# Side-chain changes in a minibinder against a Sordaria Ecp2 domain protein

The target was an Ecp2 effector protein domain-containing protein from Sordaria, possibly a single domain of it: MRVSTLMTVVASTIGLANATAIPANTTLSARDWPVLDATAGDWSVACTKDFDPPADNNHGTAVTMEIYYGINYLRTVPGQPEEHRNVCGRVSCSWKSAIYWCNEEKDHGLRLASYGDIADGAQAIMDKCEDGTDLRGKAVTSSGDGKKWSVVVVKAKC

The starting binder was a three-helix miniprotein of 65 residues: SWTLEKYFKNITEKNLKKLLDFFIEIGNLEKFKQFKDEFNKYSKDPEKQKLVEEAYEKLKRIKAQ

Predicted structure:
Amino acid sequence: MRVSTLMTVVASTIGLANATAIPANTTLSARDWPVLDATAGDWSVACTKDFDPPADNNHGTAVTMEIYYGINYLRTVPGQPEEHRNVCGRVSCSWKSAIYWCNEEKDHGLRLASYGDIADGAQAIMDKCEDGTDLRGKAVTSSGDGKKWSVVVVKAKC
Amino acid sequence: SWTLEKYFKNITEKNLKKLLDFFIEIGNLEKFKQFKDEFNKYSKDPEKQKLVEEAYEKLKRIKAQ
């Protein structure tokens, strides 16, 4: 009955509230996710193999200088990256060297402010994990409102 | 933070040879030429520049076969 009253209040978009208000029904899409605050806290970086590689199940190392070029590329890409709950997307791949970002939230989508935010995560991995010519790592961060996401650098077939 | 300038200025001969072997394995002359030009921009060590040039010439000979 009280849940039904809430549903009846939704129907009041027409009559209950205001003779002067025009209720506007909007169709919400998965792409209406709020944009995350790009100034979210520090990166937690791991350079080891104990993380799930994205989609292609590749556990190999990327080439450090190819990831550097990928970082520069990402800083030029316009738009706001979007990813469904618990999904990773590949945003750069060159010469078997890939950059991914992952939505670490289990129950909703995320929308980043820019591809530059992903580049910042890849840079954090570069700064901590570079080992001569090889690079592999994961950087995890939270937005200002506590939404978790990550960047992954690994070998991948391009 | 890591940059290509710092990397090439400080790269050891061991790591340079590993990187050169990687680019020879790729077997792409255009990519190797791009790498060589960028390496020479930042590294002024004549012995390392020579190593890069010799590896580039090796790849050119391989591709001419």

The site combined a helical surface of the target (T64, M65, E66, Y68, Y69, Q123, M126 and D127) with neighbouring loop residues, including V63, W95, E130, G132 and T133. Binder W2 lay against target T64, Y68, M126 and E130, while binder F8, L19, F23 and F35 gathered around target M65. Binder K31 formed a salt bridge with target E66.

Every structure here was modelled, and every outcome is a prediction from those models, not a measurement. Each design was made from and compared with the parent, the best design up to that point. Mutations always refer to the binder.

## 1. L4->M/Y7->K/F22->R

L4->M/Y7->K/F22->R was predicted to destabilize the complex severely. In the parent's first helix, L4 lay against target Y68 and Y69, and Y7 covered target G132 and hydrogen-bonded to its backbone. F22, in the second helix, rested on target V63. The mutant could not be placed reliably on the target. Exchanging two aromatic rings for flexible, charged chains may have removed needed packing, but the three effects could not be separated.

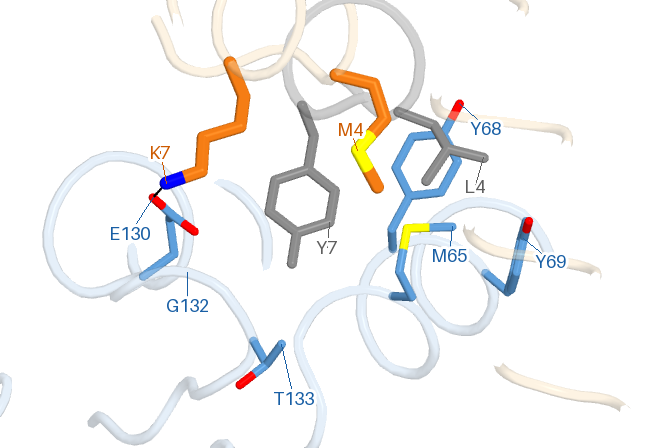
Y7->K and L4->M near target M65, Y68, Y69 and G132, with old side chains in gray, new ones in orange and target residues in blue. The close-ups each come from a single predicted structure, whose polar contacts are dashed; the text goes by what most predictions agree on, which may be fewer bonds.

## 2. L4->D

With L4->D alone, the modelled interface deteriorated sharply. Leucine had offered a nonpolar surface to the rings of target Y68 and Y69, whereas the aspartate mutant had no dependable pose. Aspartate is shorter and costly to strip of water, which probably made it a poor partner for those rings.

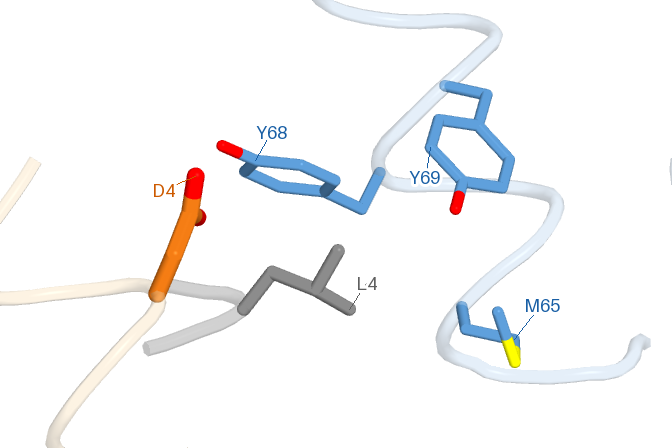
L4->D, superposed on the parent's pose, beside target M65, Y68 and Y69.

## 3. F8->A/F35->S

A large loss of predicted stability followed F8->A/F35->S. The two phenylalanines had reached target M65 from the first and third helices, and without them the binder's position became uncertain. Aromatic rings pack well against methionine, and alanine and serine are too small to fill the same space. Either mutation could have been responsible, possibly by also loosening the binder's own core.

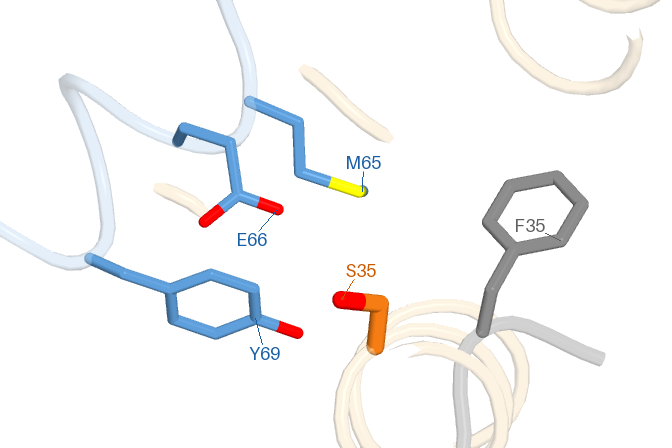
F35->S near target M65, E66 and Y69.

## 4. E38->F

E38->F was predicted to stabilize the complex substantially, and this design became the parent. Position 38, in the third helix, only grazed target Y69 as either glutamate or phenylalanine. The changes lay elsewhere: binder Y7 gained packing against target T64 and M65, and binder F22 against target E66. Binder L4 lost target Y69, while binder N28 and K31 lost target W95. The new ring may have adjusted how the helices sat, but its direct contacts did not explain the gain.

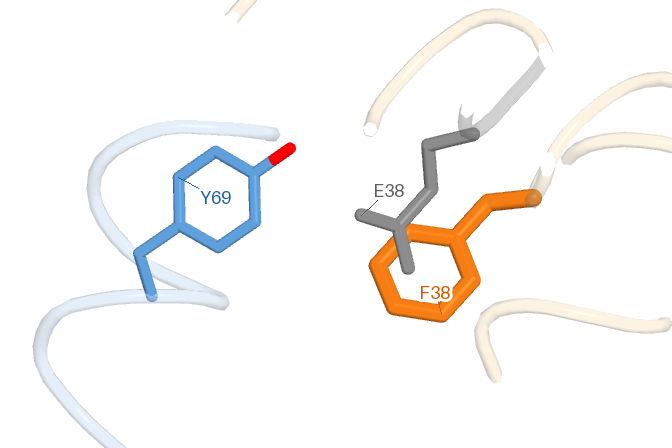
E38->F beside target Y69.

## 5. L4->R/F22->R/K31->R

The modelled interface deteriorated greatly with L4->R/F22->R/K31->R. In the parent, L4 met target M65 and Y68, F22 spanned target V63, E66 and W95, and K31 in the third helix paired with target E66 while lying against Y69. No trustworthy arrangement emerged for the mutant. Arginine could in principle have kept the salt bridge, so the charges at the two hydrophobic positions were the likelier cause, although neither was tested alone.

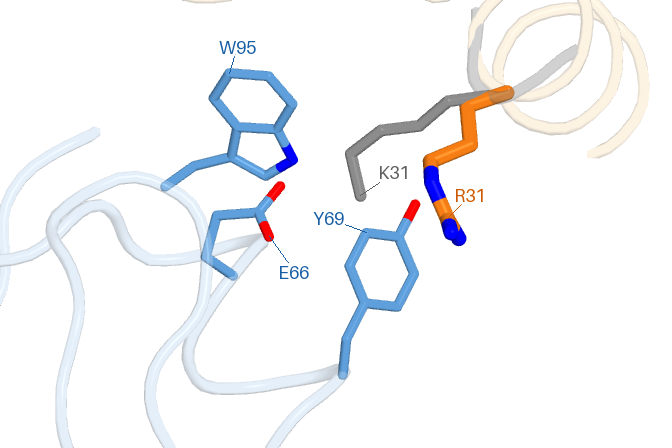
K31->R, superposed on the parent's pose, near target E66, Y69 and W95.

## 6. N15->R

N15->R was strongly destabilizing in the prediction. This second-helix asparagine had only brushed target G132 and T133, yet the arginine mutant lacked a reliable binding mode. A long side chain may have been hard to accommodate beside that loop, though such faint contacts gave little basis for an explanation.

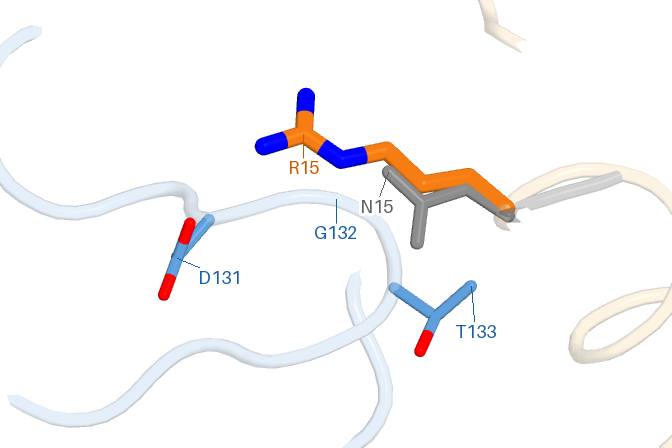
N15->R, superposed on the parent's pose, beside target D131, G132 and T133.

## 7. L19->F

L19->F, too, was predicted to destabilize the complex markedly. Leucine had pressed against target M65 from the second helix, and with phenylalanine the model no longer settled on a convincing pose. Both residues are hydrophobic, so shape was the probable problem: a larger, rigid ring may have crowded the cluster around the methionine.

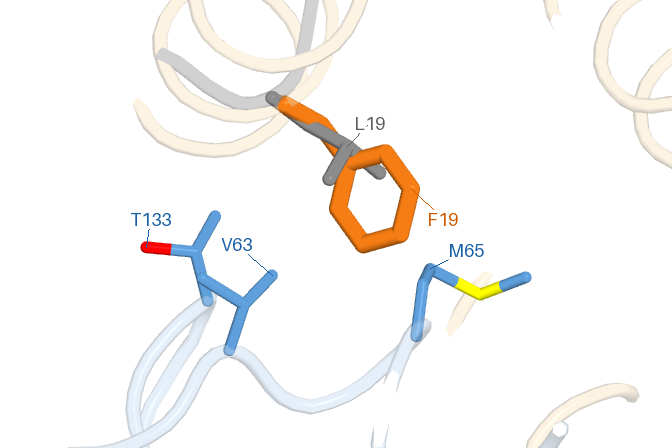
L19->F, superposed on the parent's pose, near target V63, M65 and T133.

## 8. F23->E

F23->E caused a steep deterioration of the modelled interface. The second-helix phenylalanine had packed against target M65. In the mutant the binder shifted, and the glutamate hydrogen-bonded to target Y68 and N72 and lay against Y68. Binder F22 also lost target W95. The new hydrogen bonds apparently could not repay the loss of nonpolar packing.

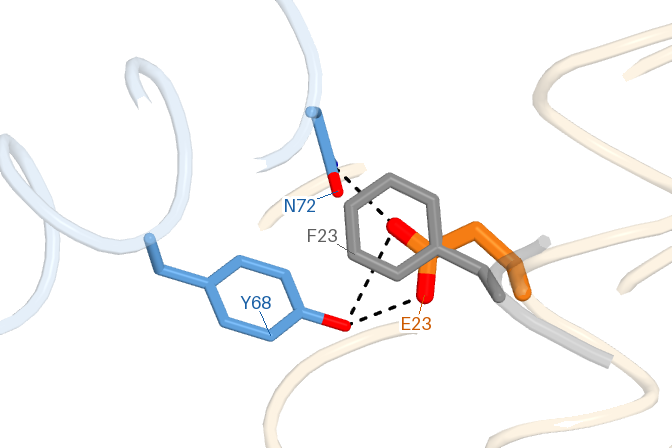
F23->E with target Y68 and N72, the parent being superposed on the mutant's pose.

## 9. W2->H/F22->N

The complex was predicted to be far less stable with W2->H/F22->N. W2, in the N-terminal loop, had touched target T64, Y68, M126, D127 and E130 and made backbone hydrogen bonds to target Q123 and D127. F22 had covered target V63, E66 and W95. The mutant's placement was unresolved. Both replacements were smaller and more polar, and probably covered less surface, but their separate costs were unknown.

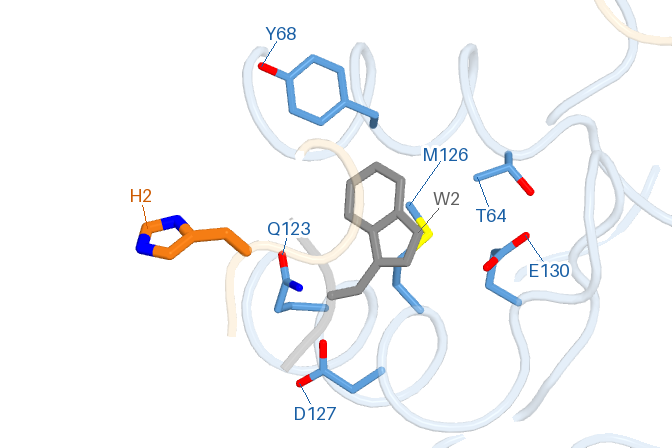
W2->H, superposed on the parent's pose, among target T64, Y68, Q123, M126, D127 and E130.

## 10. S1->M/K14->E

With S1->M/K14->E the modelled interface improved, and both mutations passed into the new parent. The terminal serine had scarcely reached target D127, whereas the longer methionine packed against target Q123. Position 14, in the second helix, made no persistent target contact before or after. The added packing was a plausible cause, but the charge reversal might also have helped, for instance through interactions within the binder.

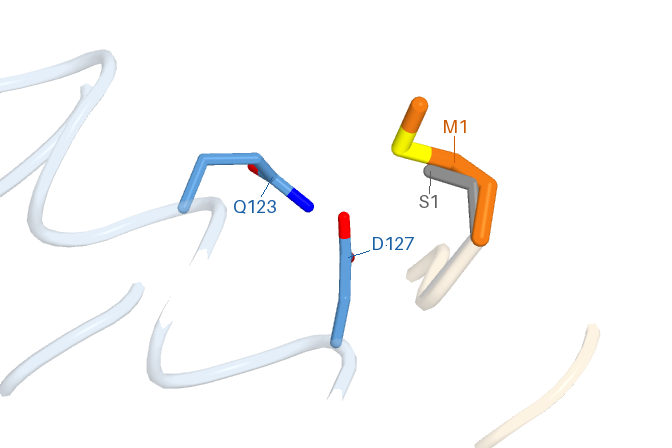
S1->M beside target Q123 and D127.

## 11. L4->G/Q34->E

L4->G/Q34->E was predicted to destabilize the complex greatly. L4 had rested on target M65 and Y68, while Q34 in the third helix only skimmed target Y69. The mutant could not be docked with confidence. Glycine removes the side chain and tends to weaken a helix, so damage at position 4 would agree with L4->D, although the added charge at position 34 could have contributed.

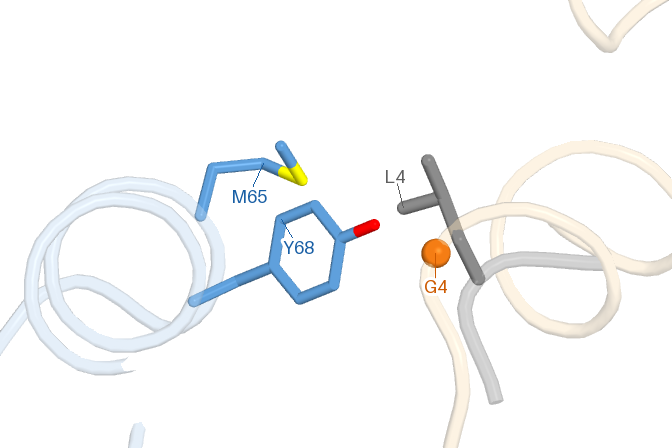
L4->G beside target M65 and Y68.

## 12. L4->A/K18->E/F35->I

A pronounced deterioration of the modelled interface came with L4->A/K18->E/F35->I. In the parent, L4 and F35 both touched target M65, L4 also met Y68, and K18 in the second helix lightly contacted target T133. Again no credible pose was obtained. Alanine and isoleucine are nonpolar but smaller than the residues they replaced, suggesting that hydrophobicity without the right size was insufficient. The charge reversal at position 18 remained another possible cause.

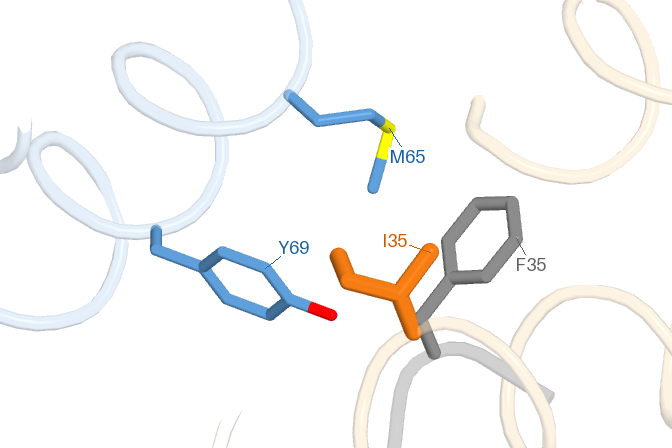
F35->I near target M65 and Y69.

## 13. N15->K/F22->I

N15->K/F22->I lowered the predicted stability of the complex considerably. Lysine kept the asparagine's contact with target G132 and added a salt bridge to target D131. Isoleucine retained target V63 but did not reach E66 or W95, as phenylalanine had. The lost ring may have outweighed the new ion pair, but the result with N15->R meant that lysine could not be assumed harmless.

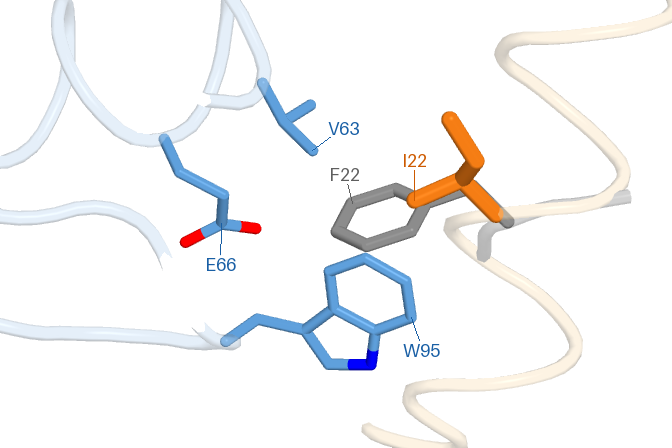
F22->I near target V63, E66 and W95.

## 14. N15->D

The modelled interface deteriorated substantially with N15->D. Asparagine had packed against target G132, whereas aspartate only grazed G132 and T133. Binder Y7 also lost target T64, and binder F35 lost target M65. Because the two side chains are similar in size, the negative charge near this acidic loop may have unsettled the binder in this parent.

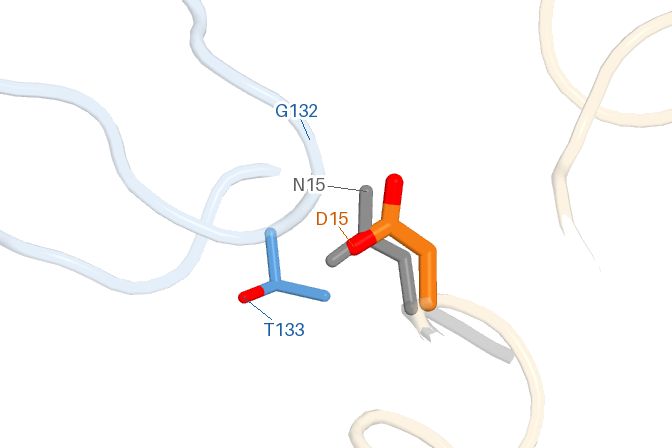
N15->D beside target G132 and T133.

## 15. N15->D/I26->Q/N28->D

N15->D/I26->Q/N28->D was predicted to stabilize the complex, and the design became the parent. This time D15 packed against both target G132 and T133. In the second helix, Q26 kept the isoleucine's contact with target W95 and added a hydrogen bond to target E66. Loop position 28 had no lasting target contact as either residue.

Glutamine can lay its methylene groups against a ring while its amide donates a hydrogen bond, which plausibly suited this spot. Since N15->D alone had been unfavorable, one or both accompanying mutations evidently offset or altered its effect.

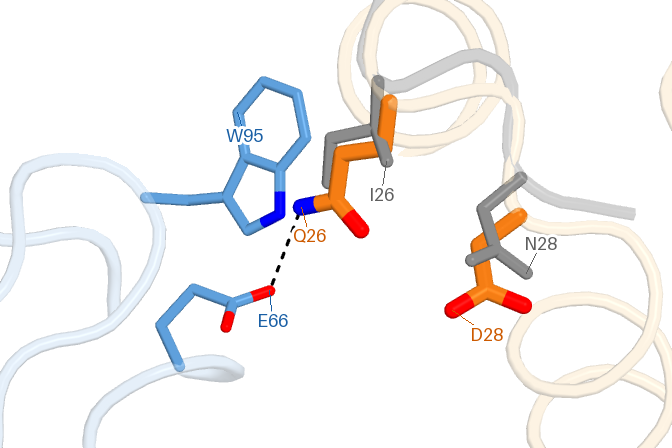
I26->Q and N28->D near target E66 and W95.

## 16. Q26->I/K31->T

Q26->I/K31->T was predicted to destabilize the complex severely, so the parent was retained. Isoleucine still touched target W95 but could not hydrogen-bond to E66. The short threonine made no steady target contact, giving up the lysine's salt bridge to E66 and its packing against Y69. Binder F35 also lost target M65. Removing both polar partners of target E66 was a likely cause, though their shares could not be assigned.

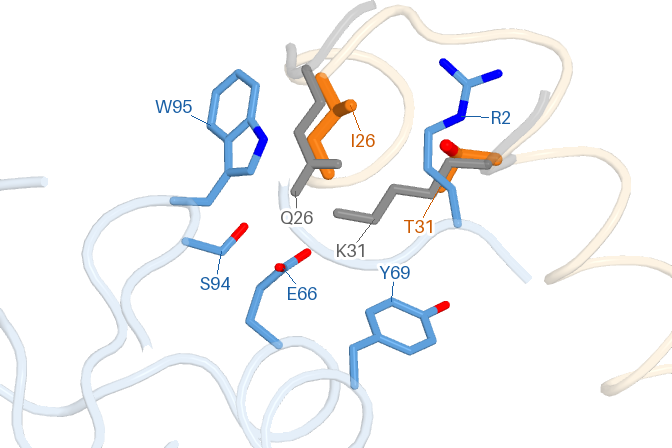
Q26->I and K31->T near target E66, Y69, S94 and W95.

## The best design

Design 15 was the best overall: MWTLEKYFKNITEEDLKKLLDFFIEQGDLEKFKQFKDFFNKYSKDPEKQKLVEEAYEKLKRIKAQ

It carried S1->M/K14->E/N15->D/I26->Q/N28->D/E38->F. Its interface was modelled with confidence, and the complex was predicted to be much more stable than the starting one.

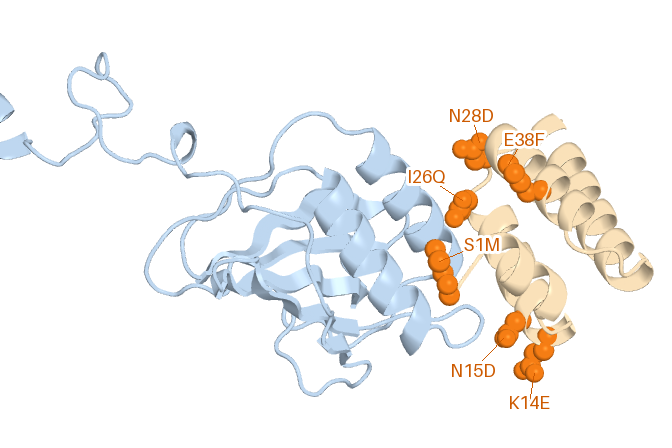
The final complex, with the target in pale blue, the binder in pale orange and side chains that differ from the start as orange spheres.

## What this target wants from a binder

The predictions favored a closely fitted hydrophobic cluster around target M65, supplied by binder L4, Y7, F8, L19, F23 and F35. Leucine suited positions 4 and 19, and the others were best left aromatic. On either side, the models favored tryptophan at binder position 2, against target T64, Y68 and the helix bearing M126, and phenylalanine at position 22, spanning target V63, E66 and W95. Evidence for positions 2, 7, 8, 22 and 35 came only from combined mutations.

Target E66 was best served by a long cation at binder position 31 and an amide at position 26. Phenylalanine at position 38 helped greatly, apparently indirectly, and methionine at position 1 with glutamate at 14 helped as a pair. Position 15 was sensitive to context, with aspartate favored only alongside Q26 and D28.

The predictions argued against charging or shrinking the hydrophobic cluster, enlarging position 19, placing long cations at position 15, or leaving target E66 without partners. New hydrogen bonds and salt bridges did not rescue designs that gave up aromatic packing.